An antibody Fv against an EthD family reductase

Target, an EthD family reductase from Spongiibacter (possibly one domain of it): MIKVSISYFRSDDGCFDHDYYLSTHIPMVKEVLGDVCVRCEIDKGMFGAKSEQQAEVVAAVQLYVTSVDDFNEKFSVAQKAIIRDIKNYTNIMPSMQFSEVVSL

Starting Fv, numbered sequentially along each chain: VH: EVQLVESGGGLVKPGGSLRLSCAASGFTISEYYMNWVRQAPGKGLEWVGRIYPKEYGSPTDYAAPVKGRFTISRDDSKNTLYLQMNSLKSEDTAVYYCTTELVESRTILGFAYWGQGTLVTVSS VL: QSVLTQPPSVSGAPGQRVTISCTGSSSNIRPGFLVYWYQQLPGTAPKLIIYGNNKRPSGVPDRFSASKSGPSASLAITGLQAEDEADYYCQSYDPGLNNGEVFGTGTKVTVL

Folding the sequences together gives this model.
Amino acid sequence: MIKVSISYFRSDDGCFDHDYYLSTHIPMVKEVLGDVCVRCEIDKGMFGAKSEQQAEVVAAVQLYVTSVDDFNEKFSVAQKAIIRDIKNYTNIMPSMQFSEVVSL
Amino acid sequence: EVQLVESGGGLVKPGGSLRLSCAASGFTISEYYMNWVRQAPGKGLEWVGRIYPKEYGSPTDYAAPVKGRFTISRDDSKNTLYLQMNSLKSEDTAVYYCTTELVESRTILGFAYWGQGTLVTVSS
Amino acid sequence: QSVLTQPPSVSGAPGQRVTISCTGSSSNIRPGFLVYWYQQLPGTAPKLIIYGNNKRPSGVPDRFSASKSGPSASLAITGLQAEDEADYYCQSYDPGLNNGEVFGTGTKVTVL
């Protein structure tokens, strides 16, 4: 199973609209991916290793997908729309990586 | 040192075409949102269009008055932004600026670097 | 459709405080959208003076400040100086204008 991790890192000048991300952006991404997206986990950063520490990741999504090729095929069709929507909820440029889920 | 230098402005008749260039130095333009902003003589600032970073596939957005007539492109090997202007109208008469959205720690901080501008005059 | 409305001009004597309003619509100045401010001296390119609603870039004096409340933003200049005589523009993102940027109508600050 392949996981696509998309993370938004905290900075002093970063802003993030969690409500828009959850209610509008991610539903659009899931509709684009369809059956390619097996599971989707959306994270809102709480705090660091200690509760007085700010979270390093403000928001993230974990997309569990059937394959890298399947994801890229679906994503390429709607990439422009997805990318254009980012400014609606954040001034933070996302960080993205593919991972293989090897256990648990 | 960051520098943006526009060129290619001049006098053109209605219906004509011009291509503006914006040569960048001190940063890699393909990593940033690049924009064109214009200002008609004695008037305010008007956003013209944007090209997205290369990592986003470089899509483009245009203001309604220019959509379908203007095309933004980028030559990464020359670190140069272009604005192709076709079917020019007198209303397109303006100083054209290229500008970069500054990014620090992956956070967009606004239009921080501007060129000096290049004047486009559309007149018979 | 979407307009960032500013007063056409404001004026003040040296040392005084002036404020410039910027009023948007539901599509541009929203709780999650950031407002930026630019100073344009005569014959020059615009200069970013406020980003992220209220933050100053390095080199911008602390007599420039800004705030945002609801669909409105405000720029304040305290200790007004002759070199502050310029045009000032607010700017915000507007998804309703082809995912574009919208600038305010502009305010000329005159130092008396």
């Amino acid at each position: 199973m392949i996981k696509v991790s998309i993370s938004y890192f905290r900075s002093d000048d970063g802003c993030f609209d969690h409500d828009y991300y959850l209610s509008t952006h991610i539903p659009m991404v899931k509709e684009v991916l369809g059956d390619v997206c097996v599971r989707c986990e959306i994270d809102k950063g709480m705090f660091g290793a200690k509760s007085e520490q700010q979270a390093e990741v403000v928001a993230a999504v974990q997309l569990y997908v059937t394959s890298v090729d399947d994801f890229n095929e679906k994503f390429s069709v709607a990439q422009k729309a997805i990318i254009r929507d980012i400014k609606n909820y954040t001034n933070i440029m996302p960080s993205m990586q593919f991972s293989e889920v090897v256990s648990l | 040192e960051v520098q943006l230098v526009e060129s290619g402005g001049g006098l053109v008749k209605p219906g004509g075409s011009l291509r503006l260039s914006c040569a960048a130095s001190g940063f890699t333009i393909s990593e940033y949102y690049m924009n064109w902003v214009r200002q008609a003589p004695g008037k305010g600032l008007e956003w013209v269009g944007r090209i997205y970073p290369k990592e986003y596939g470089s899509p483009t957005d245009y203001a309604a008055p220019v959509k379908g007539r203007f095309t933004i492109s980028r030559d990464d090997s020359k670190n140069t932004l272009y604005l192709q202007m076709n079917s020019l109208k007198s209303e397109d008469t303006a100083v054209y600026y290229c500008t970069t959205e500054l990014v620090e720690s992956r956070t967009i901080l606004g239009f921080a670097y501007w060129g000096q501008g290049t004047l486009v005059t559309v007149s018979s | 459709q979407s307009v960032l409305t500013q007063p056409p001009s404001v004026s003040g004597a040296p040392g005084q405080r002036v404020t410039i309003s910027c009023t948007g619509s539901s599509s541009n100045i929203r709780p999650g959208f950031l407002v930026y401010w630019y100073q344009q001296l005569p014959g020059t390119a615009p200069k970013l003076i406020i980003y992220g609603n209220n933050k100053r870039p390095s080199g911008v004096p602390d007599r420039f400040s800004a705030s945002k409340s609801g669909p409105s933003a405000s720029l304040a200049i305290t200790g007004l100086q002759a070199e502050d005589e310029a045009d000032y523009y607010c700017q915000s993102y507007d998804p309703g204008l082809n995912n574009g940027e919208v600038f305010g109508t502009g305010t000329k600050v005159t130092v008396l």

The site combined a helical face of the target, bearing K80, I83, R84, K87 and N88, with loops at S11 to C15 and N91 to P94, and the strand residue S95. All structures here were modeled, and every effect on binding is a prediction rather than a measurement. Each candidate was built on the reference, the best design so far.

The first candidate was heavy-chain Y33->F + light-chain P95->I. The tyrosine lay against target K87, and the proline grazed N88. Predicted affinity was essentially unchanged. Phenylalanine kept the K87 contact and isoleucine rested on N88, although a light-chain salt bridge to K87 was among the contacts lost. The hydroxyl of heavy-chain Y33 appeared dispensable.

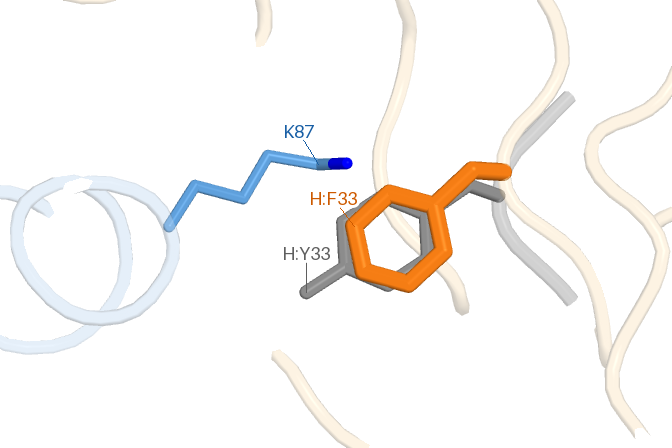
Heavy-chain Y33->F beside target K87, with the old side chain gray, the new one orange and target residues blue. In every panel, a dashed line is a polar contact in that particular model; the discussion ignores those that don't recur across predictions.

Light-chain F33->R + Y51->F changed a ring that packed against target N88 and a framework tyrosine hydrogen-bonded to D13. The candidate ranked about level with the reference. Arginine formed a hydrogen bond to N88 while phenylalanine lost the one to D13, so the changes may have offset each other.

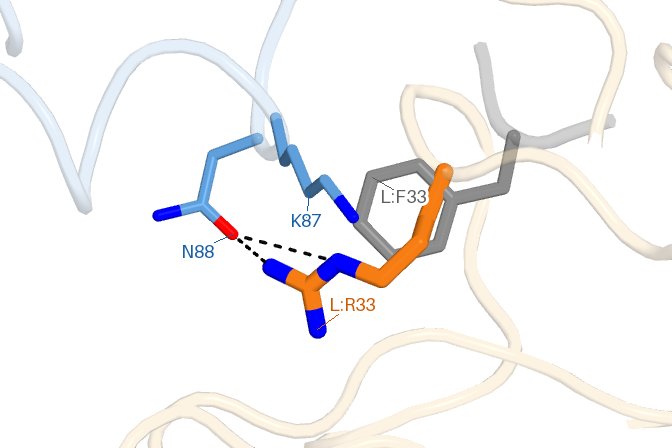
Light-chain F33->R with target K87 and N88.

Light-chain L34->K + Y51->R replaced the leucine touching target C15 and N91, along with the tyrosine bonded to D13. The result was a predicted gain, and this candidate became the reference. Lysine retained only the C15 contact, while arginine formed a salt bridge with D13. Added positive charge probably suited this acidic loop, though neither mutation was tested alone.

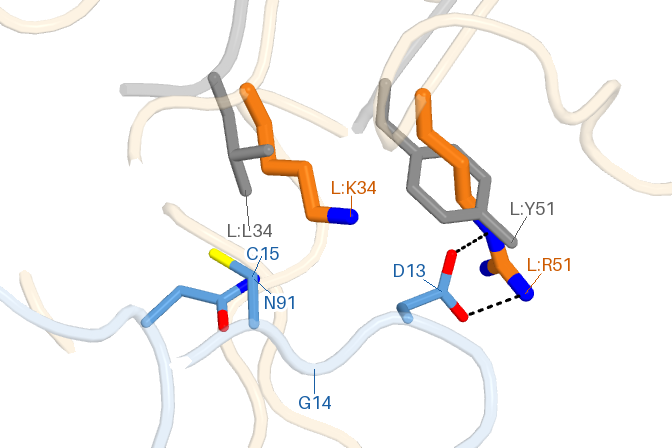
Light-chain L34->K + Y51->R with target D13, C15 and N91.

Heavy-chain Y33->Q + P53->Y altered the ring against target K87 and a proline at the edge of M93. Predicted affinity decreased. Glutamine scarcely reached K87, and the new tyrosine found no lasting partner. A ring at position 33 may support the long hydrocarbon stem of the lysine better than a flexible amide does.

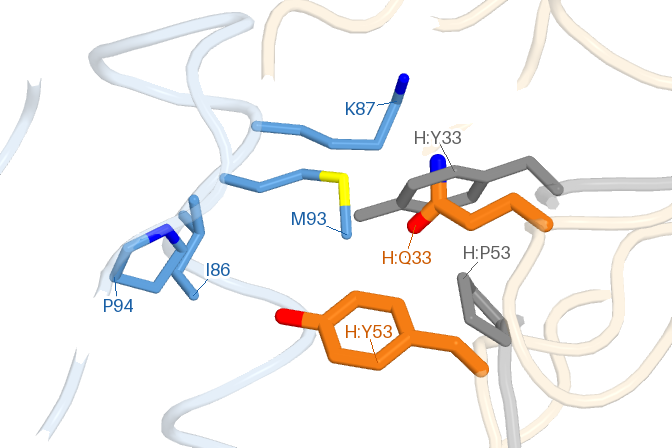
Heavy-chain Y33->Q + P53->Y near target K87 and M93.

In heavy-chain Y52->L + Y56->E, both mutations fell in CDR-H2, where Y52 covered target I83 and R84, and Y56 covered I83 and M93. This candidate came out far behind in the prediction. Leucine only brushed I83, glutamate lost M93, and light-chain K55 lost its bonds to the acidic loop. Stripping two rings from a largely nonpolar patch, and placing a charge there, was the likely cost.

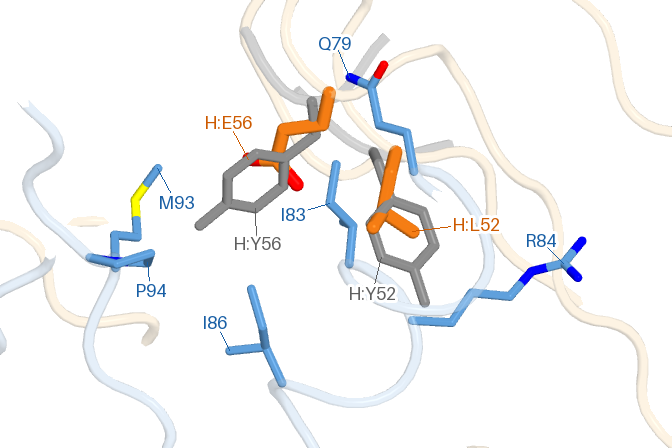
Heavy-chain Y52->L + Y56->E with target I83, R84 and M93.

Heavy-chain P59->V + light-chain I29->M exchanged a proline resting on target K80 and an isoleucine with no stable target contact. The pair ranked higher and was carried forward. Valine reached both K80 and R84, whereas methionine still made no stable contact. Broader packing along the helix was a plausible cause, but an indirect contribution from the methionine could not be excluded.

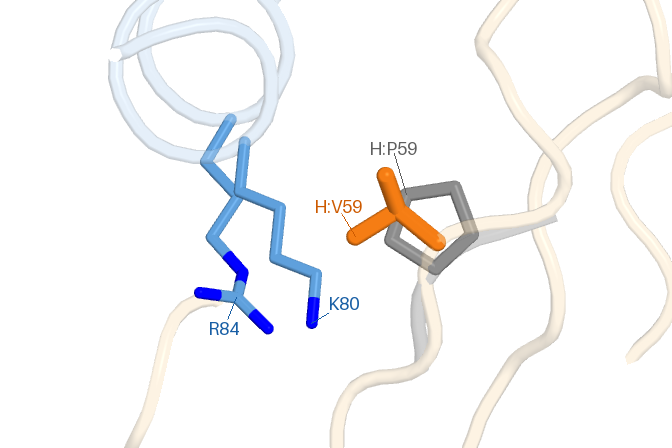
Heavy-chain P59->V with target K80 and R84.

Heavy-chain R50->Y + T107->M came next. The arginine lay against target K87 despite their like charges, and the CDR-H3 threonine hydrogen-bonded to S11 while touching D13 and N91. A large predicted loss followed. Tyrosine left K87, and methionine spread over S11, D13, G14 and I92 without the hydrogen bond. Neighboring heavy-chain R106 and I108 also lost contacts, suggesting that the bulkier residue unsettled CDR-H3.

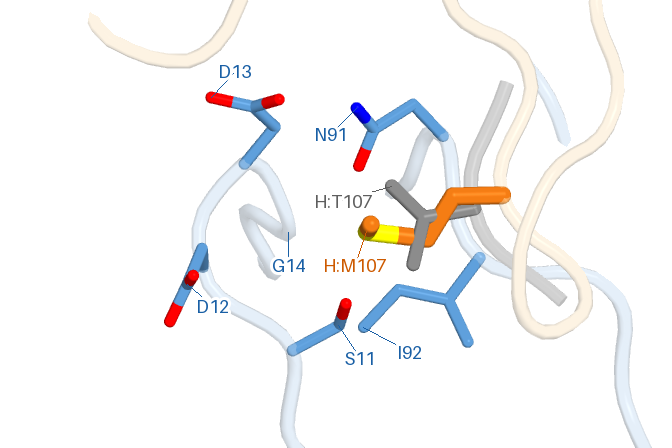
Heavy-chain T107->M among target S11, D13, G14 and I92.

Heavy-chain Y33->Q + light-chain Y36->D removed the ring on target K87 and another that skimmed N91. The candidate ranked lower. Glutamine made only glancing contacts with K87 and M93, and aspartate held none. Both candidates with this glutamine had fallen behind, whereas phenylalanine was tolerated, which pointed to a preference for an aromatic residue.

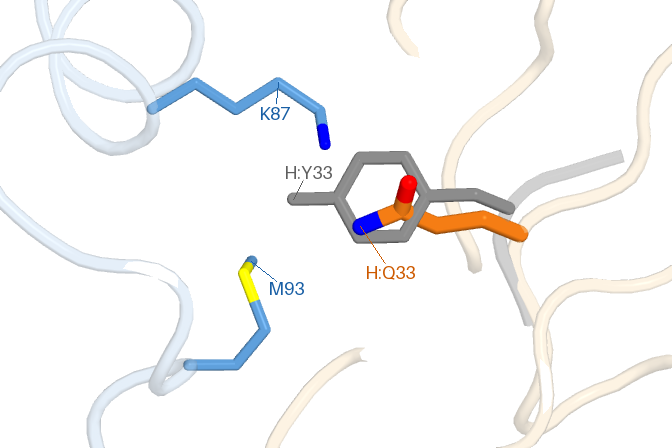
Heavy-chain Y33->Q near target K87 and M93.

Light-chain G52->A + Y93->R involved a glycine at the fringe of target D13 and a CDR-L3 tyrosine that packed against K87 and N88 and hydrogen-bonded to the latter. Predicted affinity fell. Alanine added no contact. Arginine kept the hydrogen bond and the K87 contact but no longer packed on N88, and light-chain E101 lost its salt bridge to K87. Extra positive charge may have been unwelcome beside that lysine.

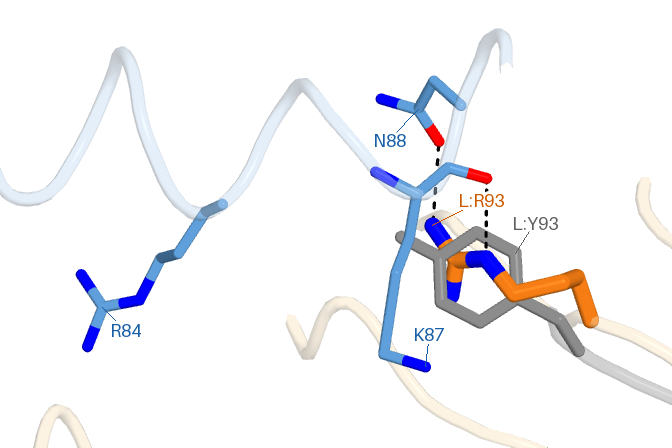
Light-chain Y93->R with target R84, K87 and N88.

Heavy-chain Y56->F + L109->I modified a tyrosine then touching target I83, I86 and M93, and a leucine against D13. The candidate came out ahead in the prediction and became the reference. Phenylalanine contacted I83, M93 and P94, while isoleucine stayed on D13. A wholly nonpolar ring may have suited this hydrophobic patch, although the two mutations were not separated.

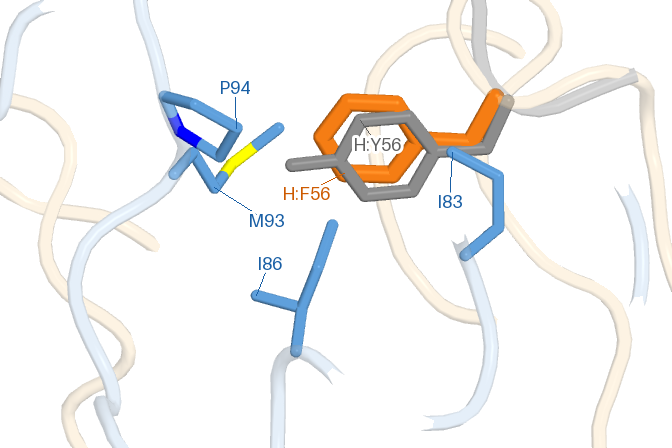
Heavy-chain Y56->F with target I83, I86, M93 and P94.

Light-chain G52->Q + N99->R changed two peripheral residues, the glycine near target D13 and an asparagine near R84 and N88. This brought a predicted loss. Glutamine reached D13, but arginine pressed against the like-charged R84, and heavy-chain E104 came close to D13. Repulsion probably outweighed the added packing.

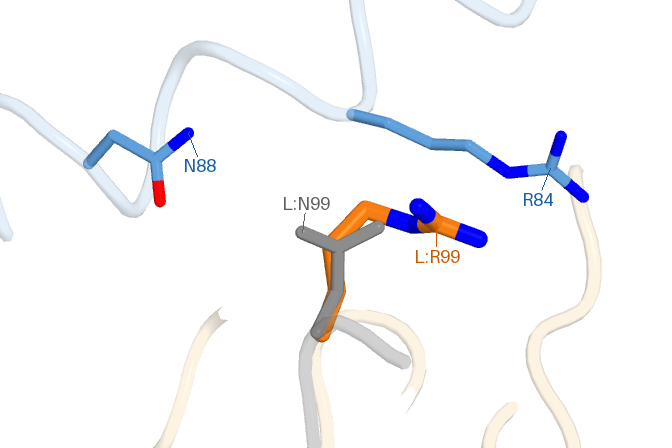
Light-chain N99->R near target R84 and N88.

Heavy-chain F56->M + light-chain G32->D replaced the ring on target I83, M93 and P94, and a glycine just reaching C15. The ranking hardly moved. Methionine retained I83 and M93, and aspartate sat near target D17 with no evident net penalty. Position 56 seemed to need nonpolar bulk more than aromaticity.

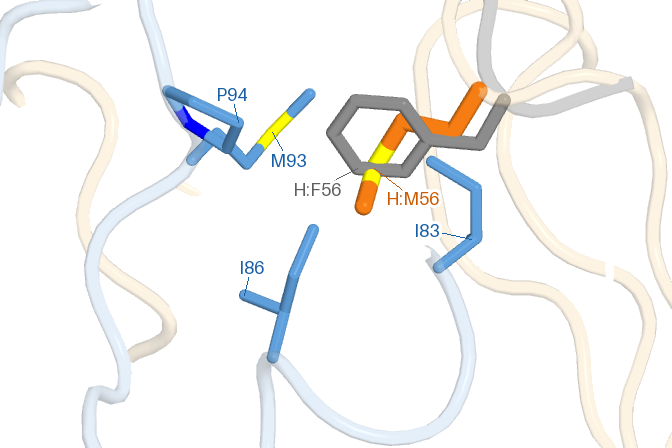
Heavy-chain F56->M with target I83, M93 and P94.

Heavy-chain F56->R + R106->D changed that same ring and a CDR-H3 arginine that packed on target M93 and hydrogen-bonded to the backbone of M93 and P94. Predicted affinity decreased sharply. The new arginine bonded to the P94 backbone but left I83 and M93, and aspartate kept only the main-chain bond to M93. The nonpolar patch lost cover, and aspartate, unlike arginine, could not donate side-chain hydrogen bonds to backbone carbonyls; both probably mattered.

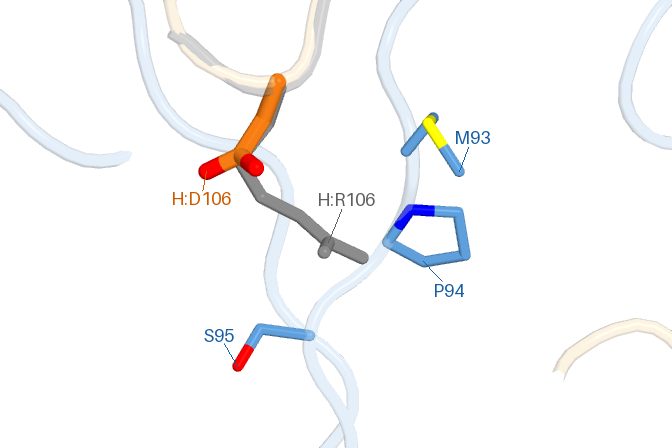
Heavy-chain R106->D beside target M93, P94 and S95.

Heavy-chain R50->Y + I108->L altered the arginine against target K87 and an isoleucine whose backbone paired with that of N91. The candidate ranked far lower. Tyrosine still touched K87 and leucine preserved the backbone pairing, so the contacts explained little. Two large predicted losses now shared R50->Y, hinting at a role for the arginine, perhaps within the Fv itself.

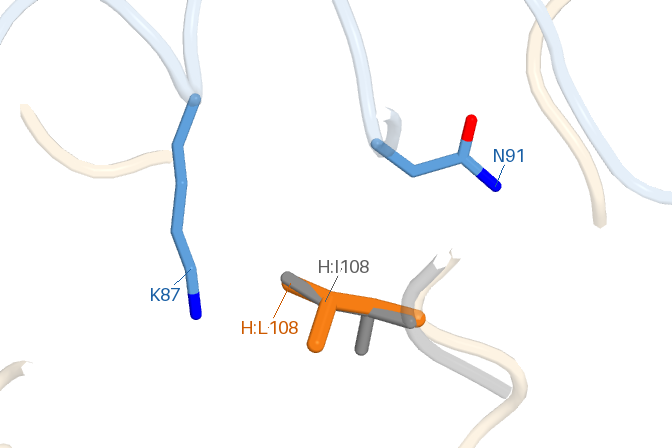
Heavy-chain I108->L near target K87 and N91.

Heavy-chain T107->Q + light-chain R51->N replaced the threonine bonded to target S11 and the arginine paired with D13. The predicted loss was large. Glutamine kept the S11 bond and added others to the backbone of D13 and G14. Asparagine barely reached D13, and light-chain K34 took up a salt bridge there, while heavy-chain I109 lost contact. Position 51 may need a long or aromatic side chain to reach D13, and position 107 a compact one.

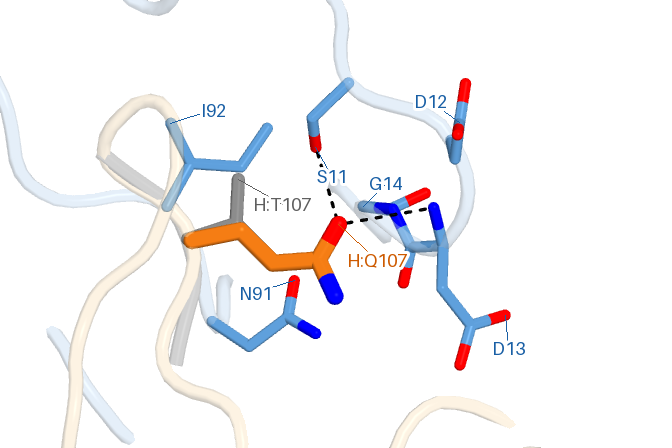
Heavy-chain T107->Q with target S11, D13 and G14.

The best design overall carried heavy-chain Y56->F + P59->V + L109->I and light-chain I29->M + L34->K + Y51->R. It ranked far higher than the starting Fv, and its interface was predicted with confidence.

Final Fv: VH: EVQLVESGGGLVKPGGSLRLSCAASGFTISEYYMNWVRQAPGKGLEWVGRIYPKEFGSVTDYAAPVKGRFTISRDDSKNTLYLQMNSLKSEDTAVYYCTTELVESRTIIGFAYWGQGTLVTVSS VL: QSVLTQPPSVSGAPGQRVTISCTGSSSNMRPGFKVYWYQQLPGTAPKLIIRGNNKRPSGVPDRFSASKSGPSASLAITGLQAEDEADYYCQSYDPGLNNGEVFGTGTKVTVL

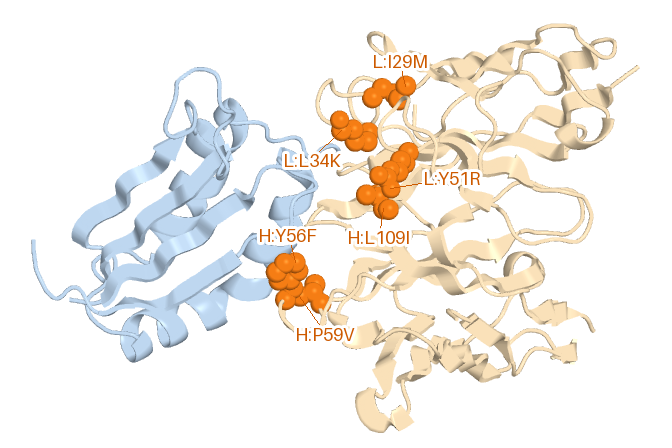
The final complex, with the target pale blue, the binder pale orange and side chains that differ from the start as orange spheres.

Across these paired mutations, the predictions favored positive charge at the target's acidic loop, with light-chain R51 and K55 on D13 and K34 nearby. The I83, M93 and P94 patch was best covered by heavy-chain Y52 and an uncharged, hydrophobic residue at 56. Along the helix, they favored heavy-chain V59 on K80 and R84, and an aromatic heavy-chain residue 33, heavy-chain R50 and light-chain Y93 around K87. Heavy-chain D61 and E101, never varied, supplied salt bridges to R84 and K87. In CDR-H3, the preferred arrangement kept R106 on the M93 and P94 backbone, a compact T107 at S11 and the I108 backbone paired with N91.

The predictions disfavored charge at heavy-chain 56, tyrosine at heavy-chain 50, longer side chains at heavy-chain 107, replacement of light-chain G52, and new arginines at light-chain 93 or 99, facing the basic helix.